Designing a nanobody against Arabidopsis SKIP32

The target is F-box protein 7 (SKIP32) from Arabidopsis thaliana: MTSDALTIPSELESALRLRTVQYFITKRPWLDLYGVHVRPVPPFGSTSRKPHFDPALIHRCLPDELLFEVFARMMPYDLGRASCVCRKWRYTVRNPMFWRNACLKAWQTAGVIENYKILQSKYDGSWRKMWLLRSRVRTDGLYVSRNTYIRAGIAEWKITNPVHIVCYYRYIRFYPSGRFLYKNSSQKLKDVAKYMNFKASKSENLYKGTYTLSMSDDKIEAAVLYPGTRPTVLRIRLRLRGTAIGANNRMDLLSLVTSGVNDEEISSTEEDILGLVEGWEDDETHNPDIPAVSHKRGMTAFVFVPFEEVDESVLNLPPEKMDYYVTG

The starting nanobody, numbered sequentially along its chain, is: EVKLVESGGGLVQPGGSLRLSCAASGRIFSSYDMGWYRQTPGKQRDLVADITSGGDTKYGDSVKGRFTISRDNTKNTVYLQMNSLKPEDTAVYYCARGYEVEDLSGYTVYDYWGQGTQVTVSS

Folding the sequences together gives this model.
Amino acid sequence: MTSDALTIPSELESALRLRTVQYFITKRPWLDLYGVHVRPVPPFGSTSRKPHFDPALIHRCLPDELLFEVFARMMPYDLGRASCVCRKWRYTVRNPMFWRNACLKAWQTAGVIENYKILQSKYDGSWRKMWLLRSRVRTDGLYVSRNTYIRAGIAEWKITNPVHIVCYYRYIRFYPSGRFLYKNSSQKLKDVAKYMNFKASKSENLYKGTYTLSMSDDKIEAAVLYPGTRPTVLRIRLRLRGTAIGANNRMDLLSLVTSGVNDEEISSTEEDILGLVEGWEDDETHNPDIPAVSHKRGMTAFVFVPFEEVDESVLNLPPEKMDYYVTG
Amino acid sequence: EVKLVESGGGLVQPGGSLRLSCAASGRIFSSYDMGWYRQTPGKQRDLVADITSGGDTKYGDSVKGRFTISRDNTKNTVYLQMNSLKPEDTAVYYCARGYEVEDLSGYTVYDYWGQGTQVTVSS
Repeated sequence: MTSDALTIPSELESALRLRTVQYFITKRPWLDLYGVHVRPVPPFGSTSRKPHFDPALIHRCLPDELLFEVFARMMPYDLGRASCVCRKWRYTVRNPMFWRNACLKAWQTAGVIENYKILQSKYDGSWRKMWLLRSRVRTDGLYVSRNTYIRAGIAEWKITNPVHIVCYYRYIRFYPSGRFLYKNSSQKLKDVAKYMNFKASKSENLYKGTYTLSMSDDKIEAAVLYPGTRPTVLRIRLRLRGTAIGANNRMDLLSLVTSGVNDEEISSTEEDILGLVEGWEDDETHNPDIPAVSHKRGMTAFVFVPFEEVDESVLNLPPEKMDYYVTG
Repeated sequence: EVKLVESGGGLVQPGGSLRLSCAASGRIFSSYDMGWYRQTPGKQRDLVADITSGGDTKYGDSVKGRFTISRDNTKNTVYLQMNSLKPEDTAVYYCARGYEVEDLSGYTVYDYWGQGTQVTVSS
């Protein structure tokens, strides 16, 4: 059992010194959600023997490693409503089983034996290192892609017809089991979040599927089945990323492919469905036996929203209050 | 804030007619697609008719020629005129509002629903 806490590495100290101006808060919330990089907080001097935890200052005073932990906050937040634990960081380091339990839950589909092999071979036996550096989907909230388009004719003779903006969302909720939920809706995040579960029998346009995450390139291969008279598979390829190391709070939408299925394919395992997604992306124009349609619109990146932040998210703002312009 | 309120249901004899109305709250009714669905106990909702923001209509096979969907954007209301009613038309009829997903051509997602109005066709 280790008895030593690690000191702050010099690389983290250097990152703090390279901070750009972060104390000027932008009034562009949509740009903040979709890709404006949050500048590092001002350098935290290495002369501090003991960091003070202040949630209001967390982005401004902490080394990059601690910011990294804040973005992986699911464990600290669940334990740490008690902001009185300015030693939350120390508690986390002193209890490696907390990190072990989080890792085994997050990668439960690989199983305990395989996770131990990965821990030893790639993360030097450190559960904390594995949690912070190994790619994982967030399962403590929703990934949200907001899409807009114009639906009204342009006035022919200077007569103002209102420009009608249709705003709709793609909602994804991942589960550690390898299952996920997909919903396409114009309803706001705060109205949808309570229905994004497998028990929501009355949730309209909520579809169930399976996904896998490739650790080598952070790609997610996912598929959902649209049941009905003409069953359709929607295949989704995503790339996981974050605004900071270990945040895992963004996903790029790489492709959307739909295809019809017959009854024999519907009875296939989820693994068979997911495998077809790879083939469809590479050969969609050369597969005449099973037609597939590649979609090129509605491809806005996903932003992660933790469940506890759903009601306050800027994604609940109406389209006319957003920081973008839509020509009519 | 979008609410859909159906009215006009009731009991009617076979061969009779009924007109359903759906009043929609909200400011941007004209930008959205509207539809009528029906559901019998133990079954999923079936499309009866829909009408796009541009006025294009689509009907379920079992109601073509007998039912007519229309909309009045000045009153934020969609109507379903049901003629030549049959006992198999007995169901709860739901009004729905949706939008076309631009990457799933021709596919409307209905994400607001009314509480439903009962239509019973029997002698």

Nothing here has been assayed, and every structure and effect on binding is a model's prediction.

1. What happens when the binder's CDR3 loop takes glutamate in place of Val101, phenylalanine in place of Glu102, proline in place of Asp103, aspartate in place of Leu104 and phenylalanine in place of Val109? The variant outperforms the start in silico and becomes the working design. Glu101 takes over Asp103's salt bridge to target Arg170 and hydrogen-bonds to target Tyr182, Asn184 and Tyr226. Phe102 reaches a hydrophobic patch around target Leu234 and Leu256, while Pro103 lies where Glu102 did, against target Tyr149 and Arg297. Asp104 pairs with that arginine, and Phe109 meets target Tyr207 and Tyr226. Charges and nonpolar surfaces look better matched, though no single mutation can claim the gain.

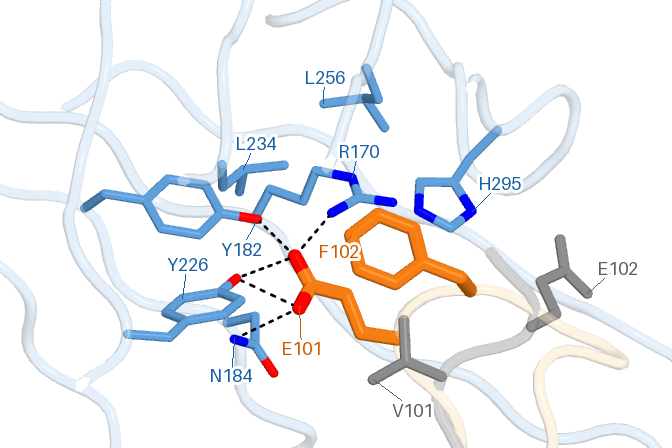
Phenylalanine in place of Glu102 and glutamate in place of Val101, old side chains gray and new orange, with target residues including Arg170, Leu234 and Leu256 in blue. Here and below, any dashes link polar atoms that lie close in one sampled model; a bond that most other predictions lack is treated as absent in the text.

2. How does phenylalanine in place of Arg27, in CDR1, fare alongside leucine in place of Phe109? The pair is predicted to bind far worse. Arg27 has no regular partner in the working design, whereas Phe109 rests against target Asn184, Tyr207 and Tyr226. The variant cannot be placed reliably, so there are no new contacts to explain the drop.

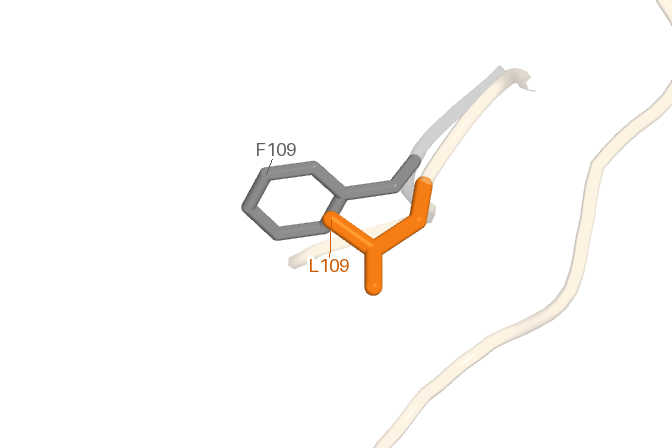
Leucine in place of Phe109, with the old binder overlaid on the new pose.

3. What about leucine in place of Arg27, alone? Predicted binding is about the same, and the working design stays. Neither side chain keeps in touch with the target, which probably explains why the charge is dispensable.

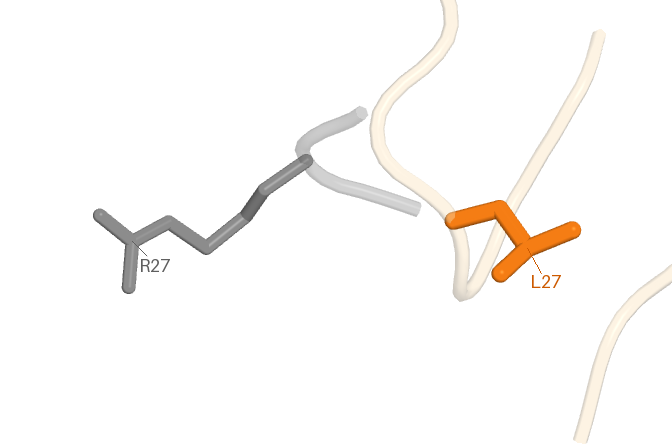
Leucine in place of Arg27, with the old binder overlaid on the new pose.

4. What follows from leucine in place of Phe109 with phenylalanine in place of Tyr110? The variant roughly ties in silico and is not kept. Leu109 touches target Asn184 and Asn205 but misses the tyrosines. Binder position 110 bonds to target Asn205 through its backbone, which needs no hydroxyl. Since Leu109 is tolerated here, it seems unlikely to explain trial 2 by itself.

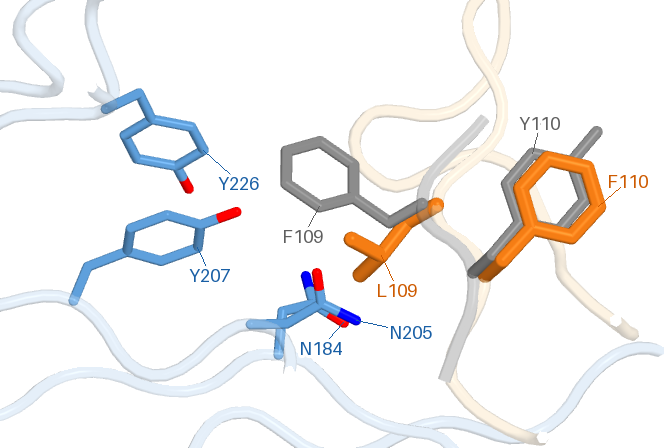
Leucine in place of Phe109 and phenylalanine in place of Tyr110, with target Asn184, Asn205, Tyr207 and Tyr226.

5. How does CDR3 respond to tyrosine in place of Ser105 and histidine in place of Tyr107? The design is predicted to bind slightly better, and both mutations carry forward. Neither old residue has a lasting contact. Tyr105 now lies against target Tyr226, Pro227, Thr232 and Thr258, hydrogen-bonding to Thr232 and the Pro227 backbone, while His107 also meets that proline. The extra covered surface plausibly supplies the small gain.

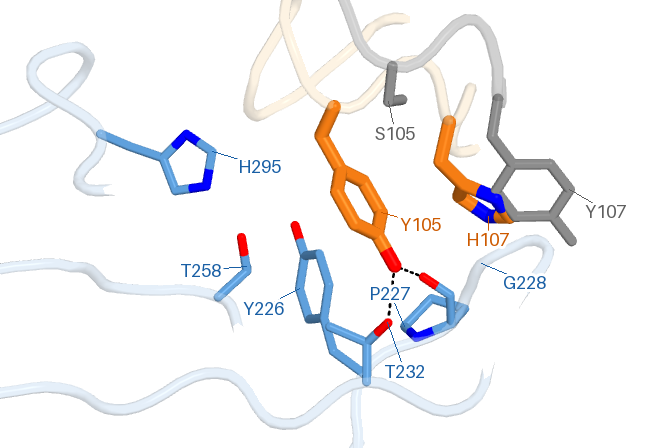
Tyrosine in place of Ser105 and histidine in place of Tyr107, overlaid near target Tyr226, Pro227 and Thr232.

6. What comes of serine in place of Tyr32, threonine in place of Glu101, lysine in place of Phe109 and leucine in place of Asp111? This set underperforms heavily in silico, with no dependable pose. It removes the rings lying on target Val166 and Tyr226, the acid paired with target Arg170, and the side chain bonded to target Ser185 and Ser186. Any of these losses could matter.

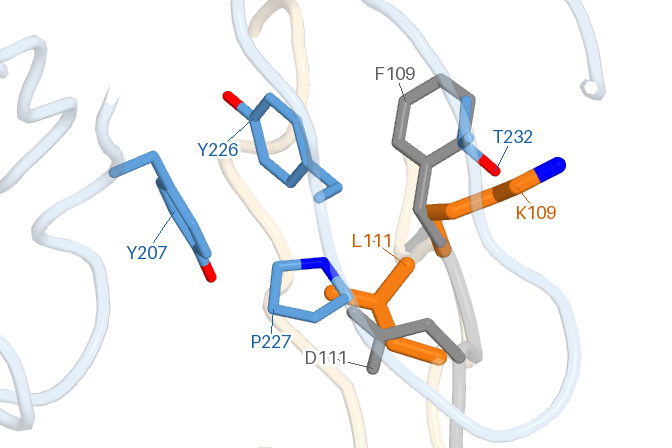
Leucine in place of Asp111 and lysine in place of Phe109, overlaid near target Tyr207, Tyr226 and Pro227.

7. Where do threonine in place of Ile28 and tyrosine in place of His107 leave the design? It stays about level in silico, and neither is adopted. Ile28 only grazes target Ile165, and Thr28 finds no partner. Tyr107 keeps the histidine's contact with target Pro227 and extends to neighbouring Gly228, apparently to little effect.

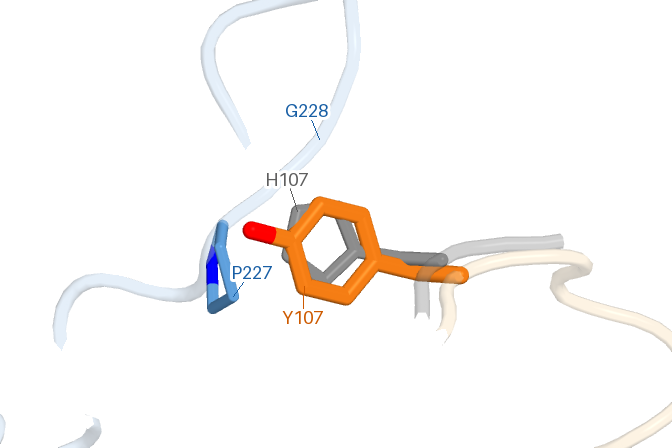
Tyrosine in place of His107, with target Pro227 and Gly228.

8. What if those same two mutations come with threonine in place of Ser53, in CDR2, and tryptophan in place of Tyr105? Together the four slightly outperform the working design in silico, and all are kept. Thr53 gives up the serine's hydrogen bond to target Arg151 and merely brushes that region. Trp105 lies against target Tyr226 and His295 without the tyrosine's hydrogen bonds. These contacts do not readily explain the gain.

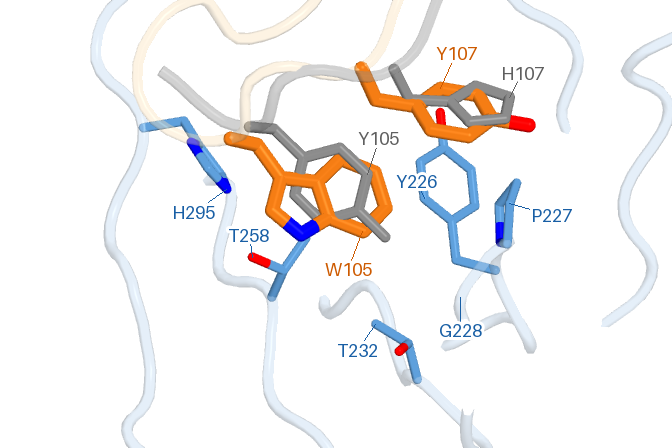
Tryptophan in place of Tyr105 and tyrosine in place of His107, with target Tyr226, Pro227 and His295.

9. What is the effect of tyrosine in place of Ser31, tyrosine in place of Trp105 and tryptophan in place of Tyr107? Binding is predicted to be far worse, and the set is dropped. Ser31 sits against target His164, but Tyr31 instead meets target Pro9, Ser10 and Glu11, and neighbouring binder Tyr32 loses its bond to the backbone of target Cys167. Tyr105 contacts target Val293 and His295, and Trp107 contacts target Tyr226 and Thr232. Bulk at 31 may unsettle CDR1, though this trial does not isolate it.

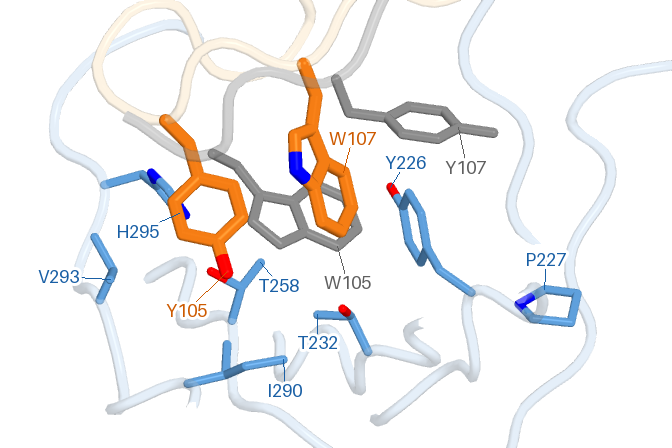
Tyrosine in place of Trp105 and tryptophan in place of Tyr107, with target Tyr226, Thr232, Val293 and His295.

10. How do tryptophan in place of Glu101 and methionine in place of Phe102 compare with the working design? They underperform by a wide margin in silico, leaving the binder's placement uncertain. Tryptophan cannot reproduce the salt bridge to target Arg170, and methionine offers no flat ring to target Leu234, Leu256 and His295. Either change, or both, could be responsible.

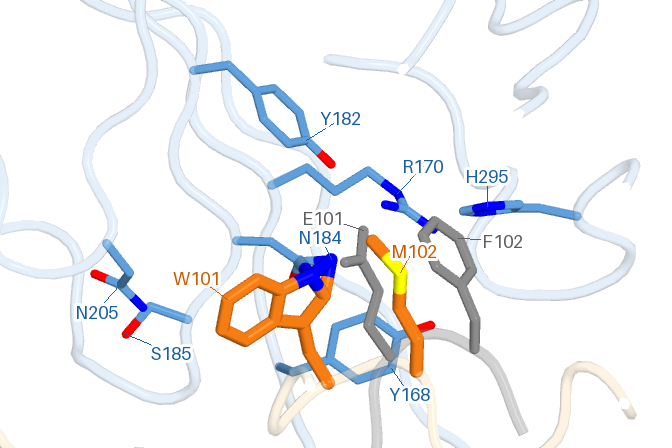
Tryptophan in place of Glu101 and methionine in place of Phe102, with target Tyr168, Arg170 and His295.

11. What do tyrosine in place of Trp105 and tryptophan in place of Tyr107 do alongside isoleucine in place of Arg27? Predicted binding hardly moves, so the working design stands. Arg27's salt bridge to target Glu320, present in the working design, disappears, and the two rings find the same partners as in trial 9. Their being tolerated here points toward Tyr31 as the earlier problem.

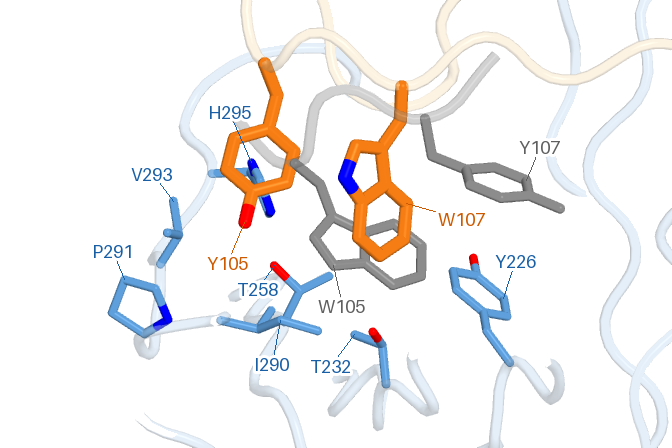
Tyrosine in place of Trp105 and tryptophan in place of Tyr107, overlaid near target Tyr226, Val293 and His295.

12. What results from tyrosine in place of Phe102, leucine in place of Trp105 and glutamate in place of Phe109? The variant is predicted to bind far worse and has no trustworthy pose. Judging from the old contacts, it would bring a hydroxyl to target Leu234 and Leu256, reduce coverage of target His295, and put a charge beside target Tyr207 and Tyr226. Burying unpartnered polar groups is costly, which may be part of the reason.

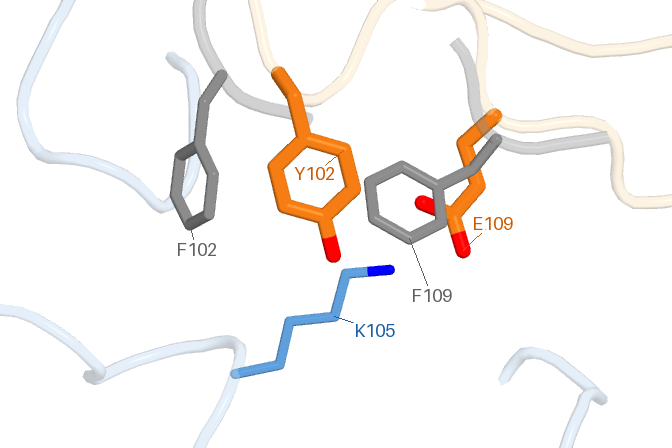
Glutamate in place of Phe109 and tyrosine in place of Phe102, overlaid, with target Lys105.

13. And if glycine in place of Arg27 accompanies tyrosine in place of Trp105 and tryptophan in place of Tyr107? This version slightly outperforms the working design in silico and replaces it. Tyr105 again meets target Val293 and His295, and Trp107 covers target Tyr226 and Thr232. Binder Glu100 pairs with target Arg151 as binder Asp33 lets go. Only position 27 differs from trial 11, and Gly27 has no stable contact, so any benefit is presumably indirect, perhaps through backbone freedom.

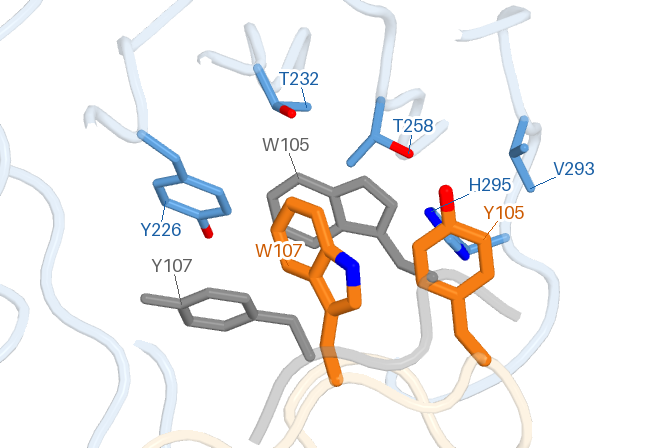
Tyrosine in place of Trp105 and tryptophan in place of Tyr107, overlaid near target Tyr226, Thr232 and His295.

14. How does the design fare with leucine in place of both Gly27 and Tyr105? It underperforms in silico, and neither mutation stays. Leu27 finds no partner, while Leu105 keeps target His295 but trades Val293 for Thr258. Binder Glu101 also loses its backbone bonds to target Tyr168 and Arg170, suggesting a less well seated CDR3.

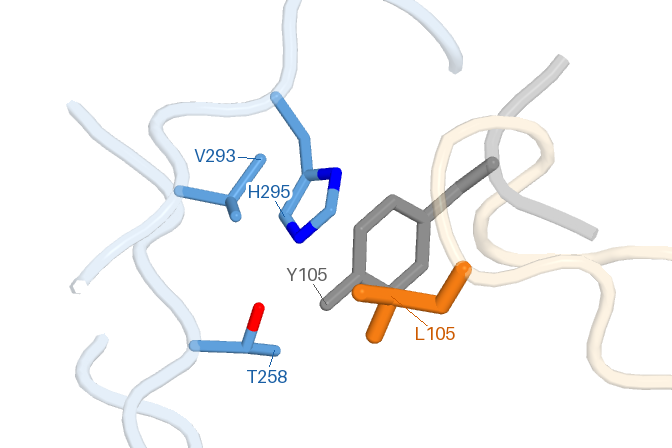
Leucine in place of Tyr105, with target Thr258, Val293 and His295.

15. What about leucine in place of Gly27 with arginine in place of Thr108? This pair is predicted to bind worse and is set aside. Thr108 makes no consistent contact, but Arg108 brings a positive charge close to target Arg151. Repulsion is a reasonable inference, although Leu27, which skims target Glu320, is shared with the previous trial and may contribute.

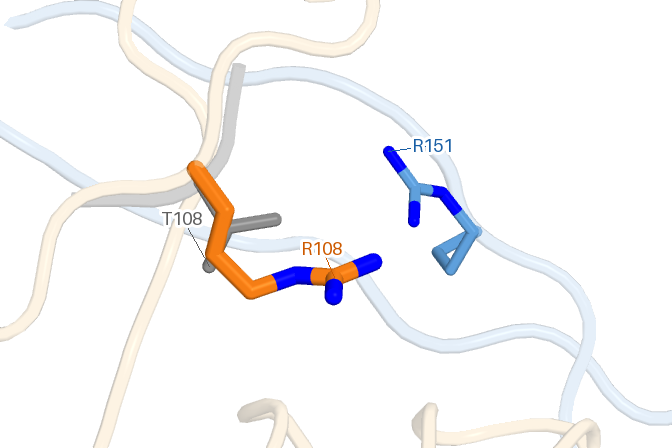
Arginine in place of Thr108, with target Arg151.

16. What does leucine in place of Gly55, in CDR2, do alone? It underperforms sharply in silico. The glycine scarcely reaches target Ile154, whereas leucine rests against it, so the local contact does not explain the loss. Elsewhere, binder Tyr32 loses its bond to target Cys167, and binder Glu100 its bridge to target Arg151. Perhaps this loop needs glycine's small size or flexibility to seat the binder.

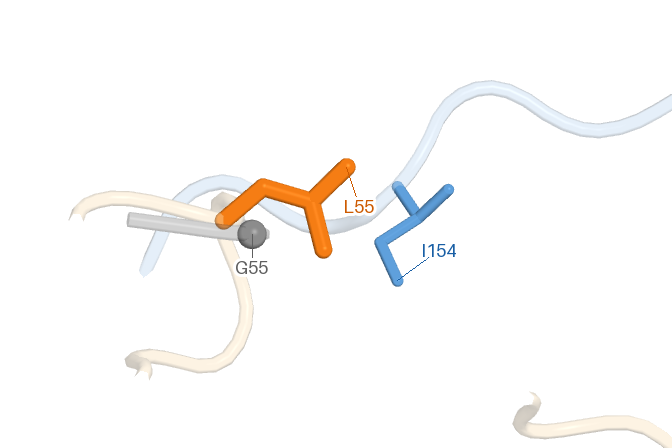
Leucine in place of Gly55, with target Ile154.

17. What changes with arginine in place of Gly27 and serine in place of Asp50, in CDR2? Predicted binding is essentially unchanged, and the working design remains. Arg27 forms a salt bridge with target Asp4, while binder position 50 has no regular partner either way. Arg27's contacts vary between designs, which suggests they are incidental.

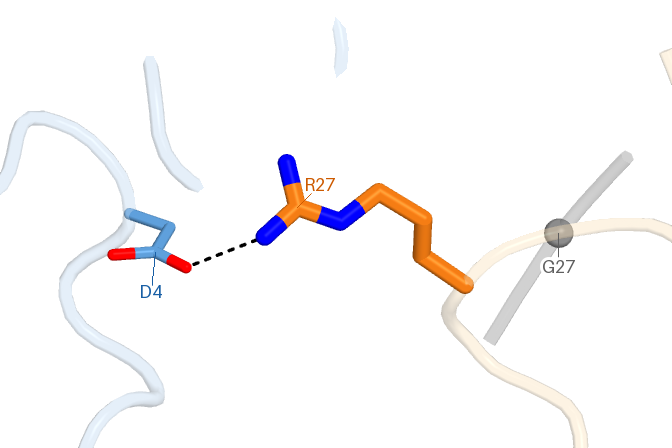
Arginine in place of Gly27, overlaid near target Asp4.

18. How do tyrosine in place of Glu100 and tryptophan in place of Phe102 perform? They are predicted to bind far worse and are not kept. Tyr100 retains the backbone bond to target Tyr149 and touches target Arg151, but cannot form the salt bridge. Trp102 leaves target Leu234 and Leu256 for Tyr149, Arg297 and Gly298. The larger ring may not fit the leucine patch, though its effect cannot be separated from the lost charge.

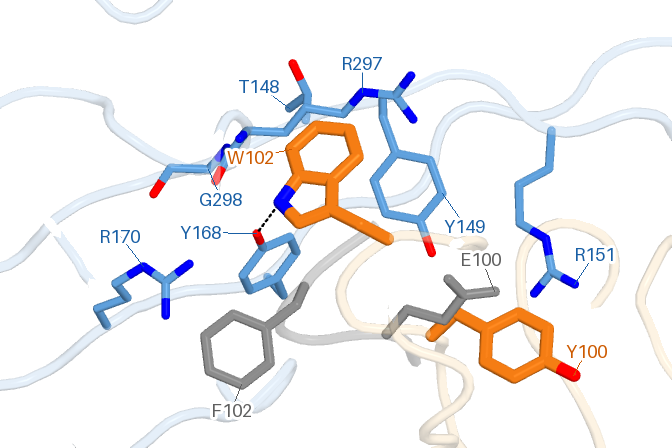
Tryptophan in place of Phe102 and tyrosine in place of Glu100, with target Tyr149, Arg151 and Arg297.

The best design overall comes from trial 13 and is predicted to bind far better than the start, with a confidently modelled interface: EVKLVESGGGLVQPGGSLRLSCAASGGTFSSYDMGWYRQTPGKQRDLVADITTGGDTKYGDSVKGRFTISRDNTKNTVYLQMNSLKPEDTAVYYCARGYEEFPDYGWTFYDYWGQGTQVTVSS

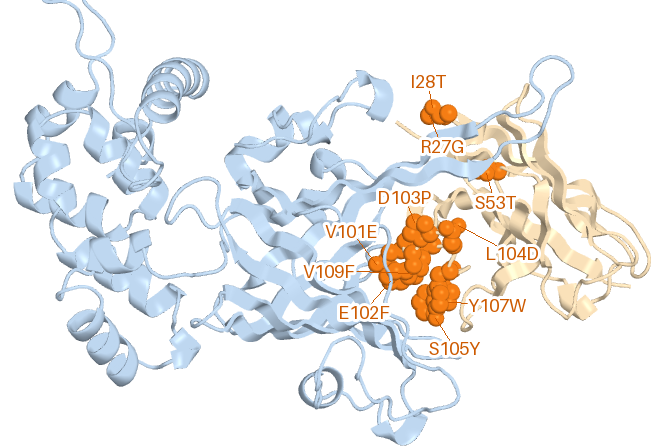
The whole final complex, target pale blue and binder pale orange, with side chains that differ from the start as orange spheres.

What, then, does this target want from a binder? The predictions favor a CDR3 that offers acids to the target's arginines and rings to its nonpolar surfaces. Binder Glu101 pairs with target Arg170, Glu100 with target Arg151, and Asp104 with target Arg151 and Arg297. Phe102 covers the target's Leu234 and Leu256 patch, with Pro103 against target Tyr149. Aromatic residues at binder positions 105, 107 and 109 cover the surface around target Tyr226 and His295, although the gains involving 105 and 107 are slight and leucine can be tolerated at 109.

The favored design also keeps inherited contacts: binder Tyr32 on target Val166, and binder Tyr99 and Asp111 along target Asn184 to Gln187. It retains small residues at 31 and 55, while position 27 accepts several side chains in some combinations.

The predictions argue against leucine at binder position 55, the only loss traced to a lone mutation. More tentatively, because those mutations come in groups, they disfavor bulk at 31, positive charge at 108, charge at 109, replacing Phe102, and removing the acids at 100, 101 or 111.